Nanobody designs against a muconolactone isomerase domain

The target is a muconolactone isomerase domain-containing protein from Actinomycetota, and the sequence used here may be just one domain of it. The site spans helices and strands and mixes nonpolar side chains with polar and charged ones.

Target sequence: MNSYMVVATFKDGVTQEEIRELIPAEQAQAKVLEEKGLLGVIKVAMPRRTVFIEAFAQDETDLASTIASLPLAKLWDLEFFATTPPAGTLPQ

Starting nanobody: QVQLQESGGGTVQPGGSLKLSCSAAPEIASLIGYMGWFRQAPGQEREFVAGISMPGGTTYYADSVKGRFTISRDNAMNAVYLQMNSVKAEDTAVYYCAALNFYARSFSTDRVQYWGQGTQVTVSS

In silico complex, binder last:
Amino acid sequence: MNSYMVVATFKDGVTQEEIRELIPAEQAQAKVLEEKGLLGVIKVAMPRRTVFIEAFAQDETDLASTIASLPLAKLWDLEFFATTPPAGTLPQ
Amino acid sequence: QVQLQESGGGTVQPGGSLKLSCSAAPEIASLIGYMGWFRQAPGQEREFVAGISMPGGTTYYADSVKGRFTISRDNAMNAVYLQMNSVKAEDTAVYYCAALNFYARSFSTDRVQYWGQGTQVTVSS
Repeated sequence: MNSYMVVATFKDGVTQEEIRELIPAEQAQAKVLEEKGLLGVIKVAMPRRTVFIEAFAQDETDLASTIASLPLAKLWDLEFFATTPPAGTLPQ
Repeated sequence: QVQLQESGGGTVQPGGSLKLSCSAAPEIASLIGYMGWFRQAPGQEREFVAGISMPGGTTYYADSVKGRFTISRDNAMNAVYLQMNSVKAEDTAVYYCAALNFYARSFSTDRVQYWGQGTQVTVSS
């Protein structure tokens, strides 16, 4: 599994009501993905309207499929960042 | 930097009562799924005290405070309150308001996204 940070920014014009309507389904799907070890820490940054998702996948194709399964994903512009451990923690 | 504002701490005698308050800044309120309280005594880790679901109002309590503390919310004010009754010396701690986004599945420190700065509660005779 490779480690990624997903930066998910809500598209212009997405309303608080649109987000709220999807929250129950988002919570259910995020729970499923977290239990599979595919999601880690998730932070919501307002007023920047951004969700930061720690994710784990074999590659970016699998990552994209995992993120697309989240109900809120249709409301986001997405950026994927492959991540590595901080210096001094790398294996030999 | 202050996204949660706490108040109400102080000194109280054993068996007494105290009420803590916390309000969330409007900028973060719509994406908060849960609010609550953790506490930290000197030399200890932060521990969960009480929490509440902001949309549904379901309450959660640590076993050590069940029956003595009551958490409540005011969604119009984006606020939560902790009524502390029958306080004991072991309740002495810094109490931190906590907010968790709607992705949270547990009241663990790893899931808390916003922390208050803390308010001291001291139970002394």

Residues are numbered sequentially along each chain, without an antibody numbering scheme. All structures and binding effects here are model predictions, not experimental findings. Each design makes replacements in the reference, the best binder so far, and is compared with it.

The first design changes Y to E at position 34 in CDR1 and Y to F at position 103 in CDR3. Binder Y34 only grazes target Q27, while Y103 hydrogen-bonds to target E26 and packs against E26, A30, I42, V44 and V51. The pair is expected to hurt badly, and no reliable pose emerges. Phenylalanine lacks the hydrogen-bonding hydroxyl and glutamate adds a charge, so either could be responsible.

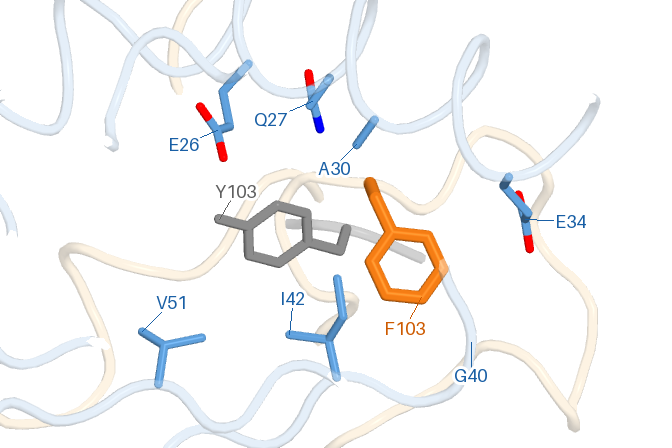
Y to F at position 103 near target E26, A30, I42 and V51, with the old side chain gray, the new one orange and target residues blue. Throughout, dashed lines are the polar contacts of just the one model drawn; the discussion ignores those that don't recur across predictions.

The next design combines Y to K at position 103 with Q to D at position 113, also in CDR3. Binder Q113 rests on target V44 and hydrogen-bonds to its backbone. Predicted binding diminishes sharply, and the binder cannot be placed with confidence. Both replacements bring charge to largely nonpolar surroundings, which is probably costly.

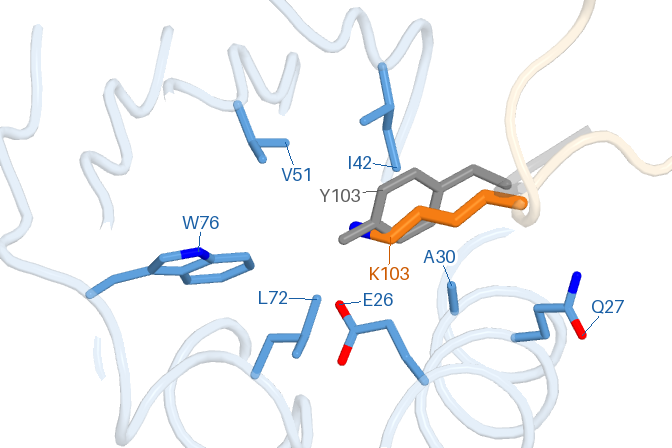
Y to K at position 103, laid onto the reference pose, with target E26, I42, V51 and L72.

In CDR1, S to A at position 30 alters a serine that touches and hydrogen-bonds to target Q16. Predicted binding is about the same, so the reference stays. Alanine still packs on Q16, suggesting that the hydrogen bond is worth little.

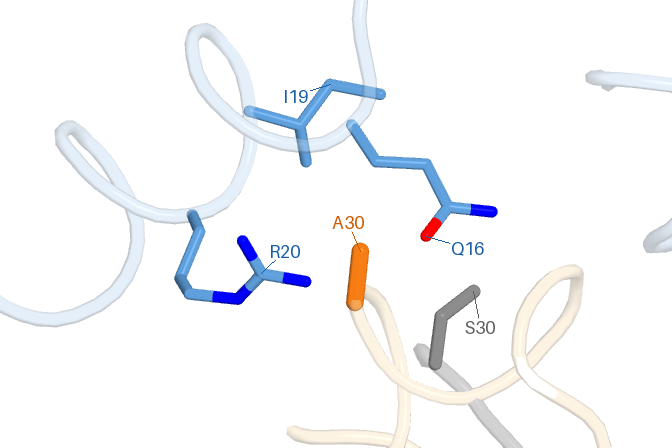
S to A at position 30, beside target Q16, I19 and R20.

L to T at position 31 comes with Y to N at position 103. The CDR1 leucine lies against target V44 and M46, and the tyrosine also reaches V44. Together they are expected to hurt greatly, leaving the pose uncertain. Smaller, more polar residues plausibly cover this nonpolar surface poorly.

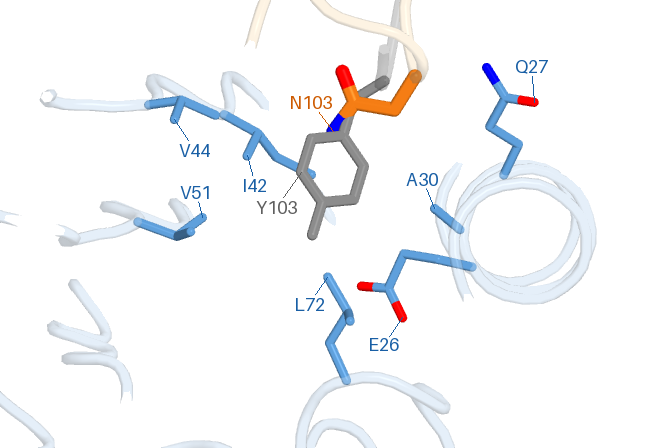
Y to N at position 103, overlaid on the reference pose, with target E26, I42, V44 and V51.

Y to G at position 103, on its own, removes the side chain that spans target E26, A30, I42, V44 and V51. This is predicted to diminish binding severely, and no dependable pose is found. The tyrosine appears to be an anchor, although glycine may also loosen the loop.

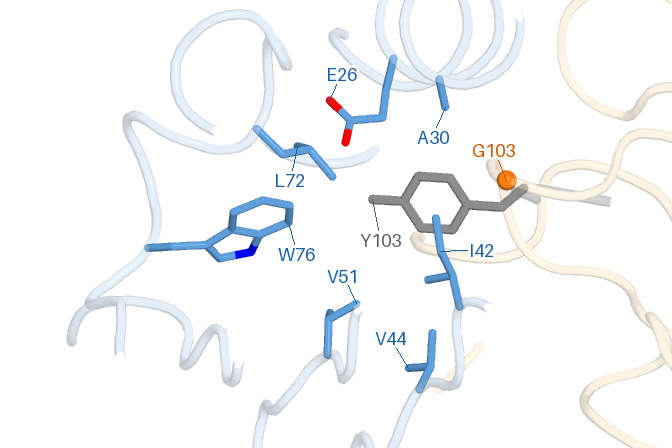
Y to G at position 103, among target E26, A30, I42, V44 and V51.

Another design pairs L to W at position 31 with Y to F at position 103, the binder residues that share target V44. The combination is expected to hurt, and its placement is unresolved. Both positions stay hydrophobic, but tryptophan may be too bulky, or the bond from the tyrosine hydroxyl to target E26 may be missed.

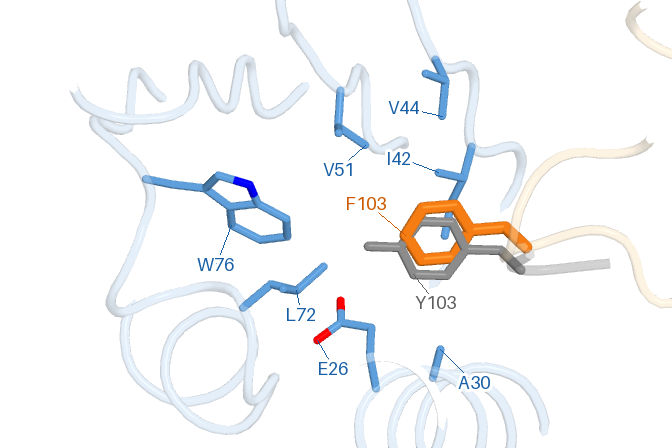
Y to F at position 103, facing target E26, I42, V44 and V51.

E to W at position 27 accompanies Y to K at position 103. Binder E27, in CDR1, only brushes target M46, whereas Y103 is extensively packed. A large drop in binding is predicted, with no trustworthy pose. Losing the tyrosine could account for it, so little is learned about tryptophan at 27.

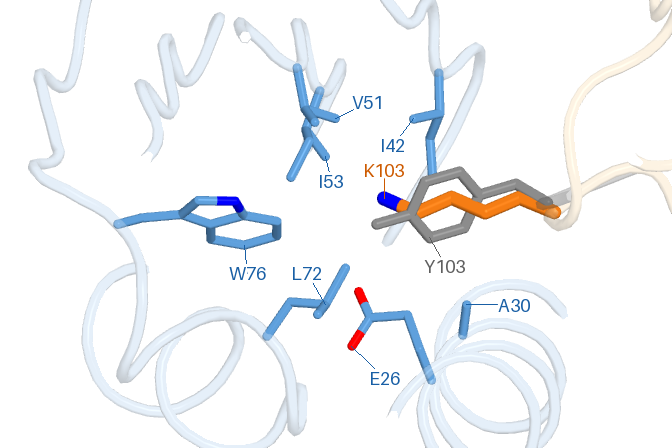
Y to K at position 103, placed on the reference pose, near target E26, A30, I42 and V51.

R to H at position 105 changes a CDR3 arginine that packs on target K31 and forms salt bridges with target E34 and E35. The replacement is expected to make no real difference and is not kept. Histidine hydrogen-bonds to target E34 instead, so the arginine's salt bridges seem dispensable, perhaps because water competes for such charged groups.

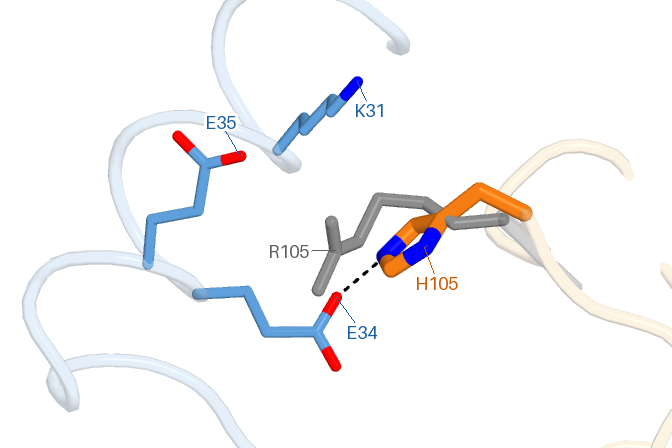
R to H at position 105, with target K31, E34 and E35.

S to Y at position 30 is combined with Y to M at position 103, altering the contact with target Q16 and the ring beside target E26 and I42. Binding is predicted to diminish, and the model settles on no clear pose. Methionine is nonpolar but has neither ring nor hydroxyl, and the larger residue at 30 may add crowding.

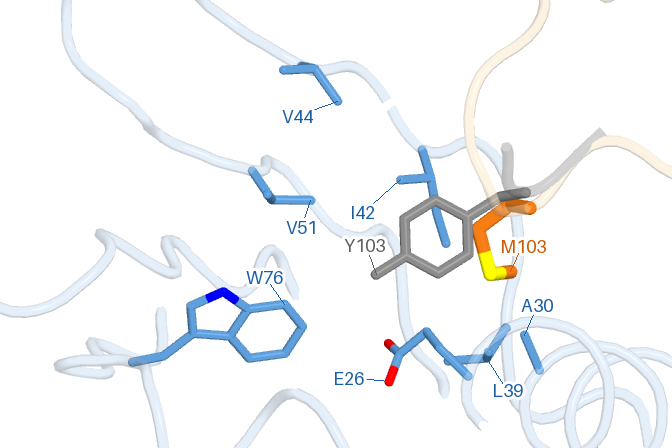
Y to M at position 103, near target E26, I42, V44 and V51.

R to K at position 105 puts a shorter positive side chain where arginine meets target K31, E34 and E35. This is predicted to boost binding greatly, and the design becomes the reference. Lysine keeps only the salt bridge to target E34, and the pose shifts. Binder I28 now packs on target P47, and binder L31 reaches target I19 and R49, while binder Q113 stops packing on V44. The gain may come from CDR1 seating better, more than from the charge itself.

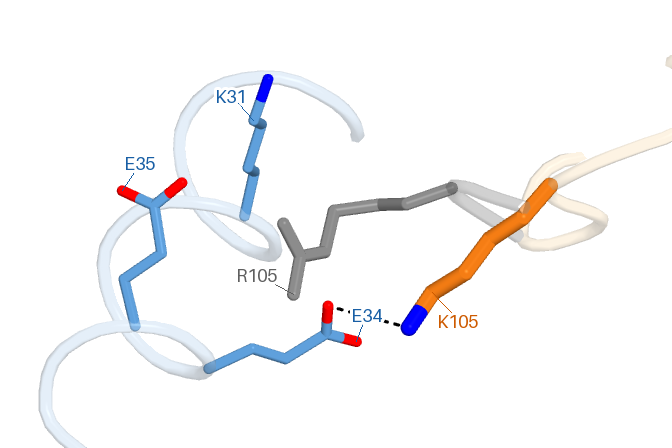
R to K at position 105, beside target K31, E34 and E35.

With K105 in place, a design makes S to T at position 30 and L to I at position 31. The serine now simply packs on target Q16, and the leucine touches target F10, I19, V44, M46 and R49. These replacements are expected to hurt considerably. Threonine hydrogen-bonds to target Q16 and adds packing on I19 and R20, but isoleucine retains only V44 and M46. The pose moves, and although binder N101 and F102 gain contacts, binder I28 and I32 lose their packing and binder Y34 loses its hydrogen bond to target Q27. Both new residues branch next to the backbone, which may keep CDR1 from lying against the target as before.

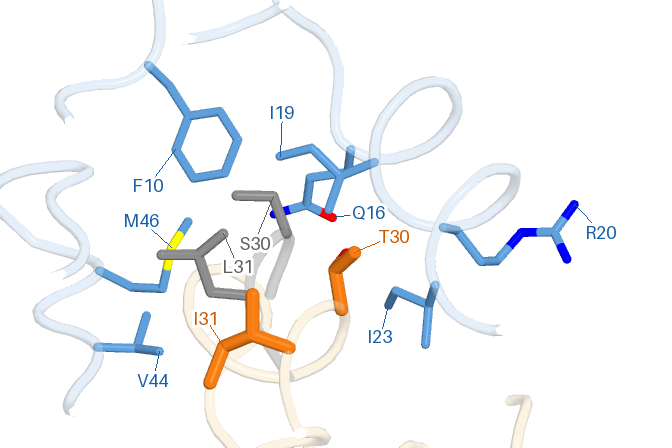
S to T at position 30 and L to I at position 31, with target F10, Q16, I19, R20, V44 and M46.

S to A at position 30 returns alongside P to A at position 55 in CDR2. The serine sits against target Q16 and the proline against target I23. The pair is expected to help, and both replacements enter the reference. Each alanine keeps its predecessor's partner, so the contacts do not explain the gain. Alanine at 30 was neutral earlier, which hints at a benefit from removing the rigid proline, but that comparison used a different reference.

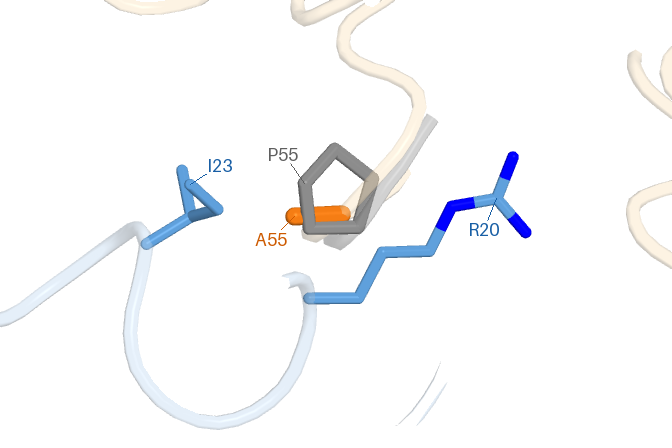
P to A at position 55, next to target R20 and I23.

Two CDR3 replacements follow, N to D at position 101 and Y to F at position 114. The asparagine packs on target V44 and the tyrosine on target M46. Predicted binding is essentially unchanged, and neither is kept. Aspartate stays on V44, and phenylalanine touches both M46 and P47 of the target. Both positions seem to tolerate similar shapes, unless opposing effects cancel.

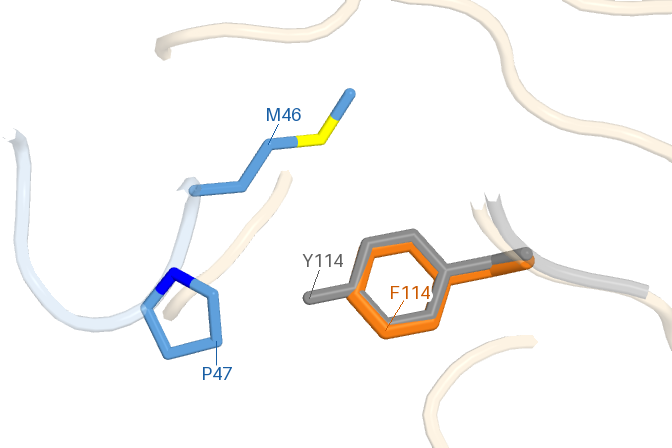
Y to F at position 114, with target M46 and P47.

G to T at position 56 in CDR2 is paired with K to S at position 105. The glycine has no lasting target contact, and the lysine forms the salt bridge to target E34. The design is expected neither to help nor to hurt, so the reference stands. Threonine just grazes target P24, and serine finds no stable partner. The salt bridge again looks optional, though threonine could be offsetting its loss.

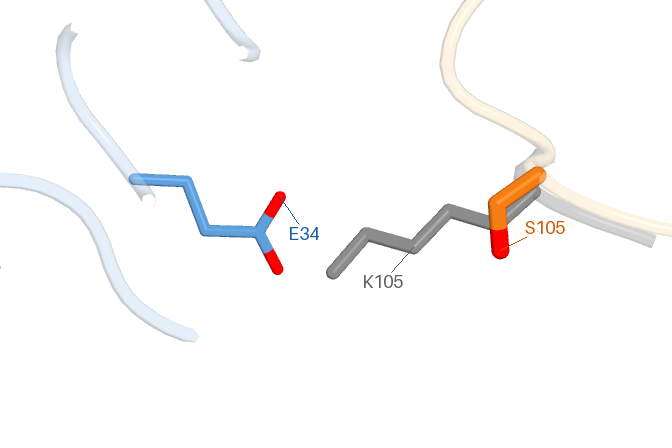
K to S at position 105, near target E34.

Y to N at position 103 is now joined by Q to Y at position 113. The tyrosine still holds target E26 and its nonpolar neighbors, while the glutamine bonds to the backbone of target V44 and packs on M46. Binding is predicted to diminish steeply, with no convincing pose. Asparagine is probably too short to stand in for the ring, and the effect at 113 cannot be separated out.

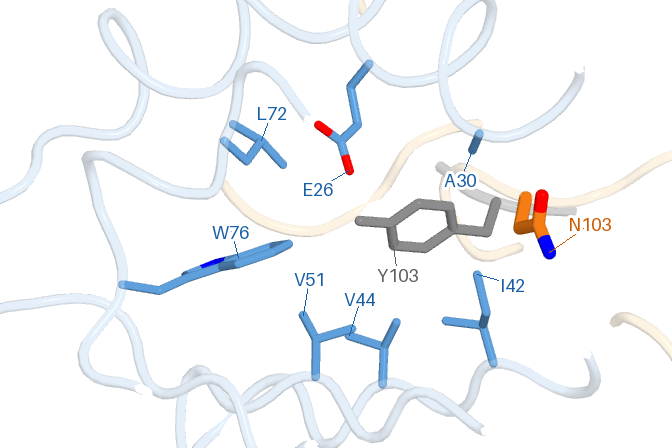
Y to N at position 103, superimposed on the reference pose, with target E26, I42, V44 and V51.

Y to R at position 103 offers a positive charge where tyrosine bonds to target E26 and packs on I42, V44 and V51. It is expected to hurt a great deal, and the binder's position becomes uncertain. Arginine could in principle pair with the glutamate, but burying its charge among nonpolar residues likely costs more than that would return.

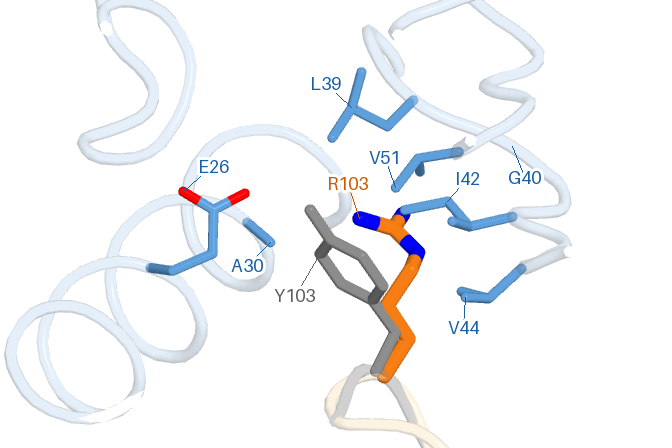
Y to R at position 103, laid onto the reference pose, near target E26, I42, V44 and V51.

Y to M at position 103 is tried alone, exchanging the ring that covers target A30, I42, V44 and V51 for a flexible nonpolar chain. The replacement is predicted to diminish binding. Methionine packs only on target I42, with no bond to E26, and binder F102 picks up target V44 and V51. That partial cover may explain why the loss is milder than with glycine or arginine.

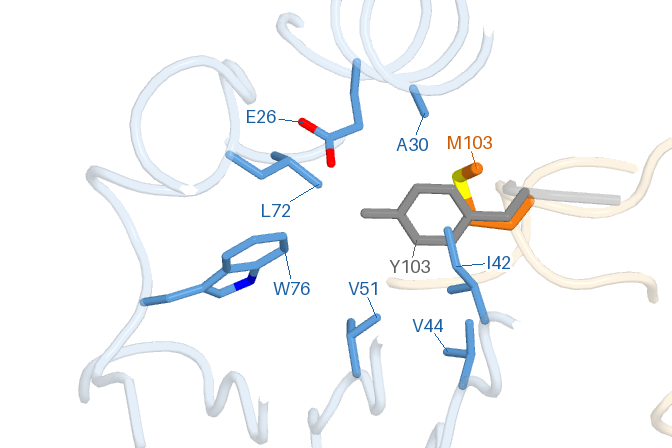
Y to M at position 103, among target E26, A30, I42, V44 and V51.

Y to K at position 103 is also made by itself, at the same contacts with target E26 and the nonpolar patch. The predicted loss of binding is large, and no pose is well supported. Lysine alone thus does serious damage, probably because it supplies a charge where a broad ring fits.

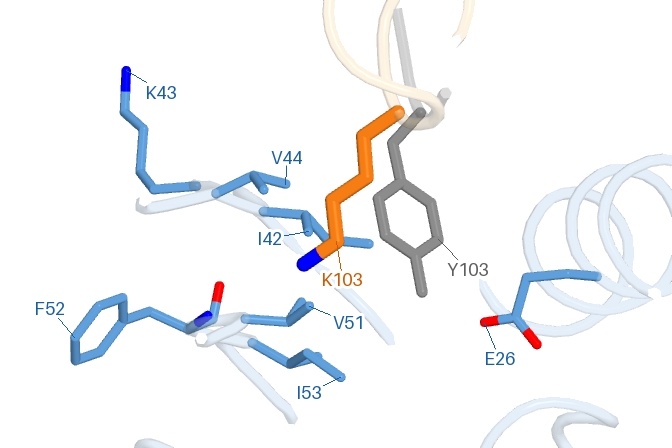
Y to K at position 103, overlaid on the reference pose, with target E26, I42, V44 and V51.

G to T at position 56 is combined with R to Q at position 111 in CDR3. Neither old residue contacts the target consistently in the reference, although R111 formed a salt bridge with target E34 in the starting design. The pair is predicted to boost binding and becomes the reference. Threonine only skims target P24 and glutamine has no persistent partner, so the contacts leave the gain unexplained, and neither replacement can take sole credit.

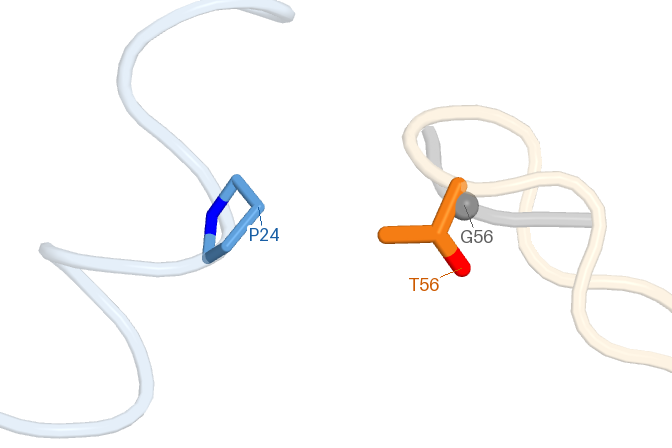
G to T at position 56, beside target P24.

This design is the best overall, with a confidently modelled interface and far better predicted binding than the start. It carries S to A at position 30, P to A at position 55, G to T at position 56, R to K at position 105 and R to Q at position 111.

Final nanobody: QVQLQESGGGTVQPGGSLKLSCSAAPEIAALIGYMGWFRQAPGQEREFVAGISMATGTTYYADSVKGRFTISRDNAMNAVYLQMNSVKAEDTAVYYCAALNFYAKSFSTDQVQYWGQGTQVTVSS

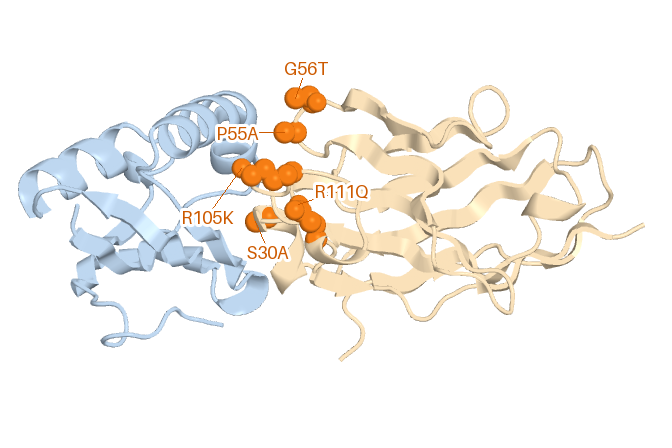
The whole final complex, with the target pale blue, the binder pale orange and side chains that differ from the start as orange spheres.

Above all, the predictions favor tyrosine at binder position 103, with its ring on target A30, I42, V44 and V51 and its hydroxyl bonded to target E26. Every design that replaces it fares worse, though phenylalanine appears only with other replacements. Beside it, binder F102 covers target I23 and L72, and Q113 bonds to the backbone of target V44. In CDR1, the favored arrangement has leucine at 31 against target F10, V44, M46 and R49, with binder I28 and I32 on M46 and binder Y34 bonded to target Q27.

Around this core, the predictions favor alanine at binder positions 30 and 55, lysine at 105 near target E34, and threonine at 56 together with glutamine at 111. They argue against charged or small residues at 103, against pairing threonine at 30 with isoleucine at 31, and against assuming that more salt bridges at the edge of the site will strengthen binding.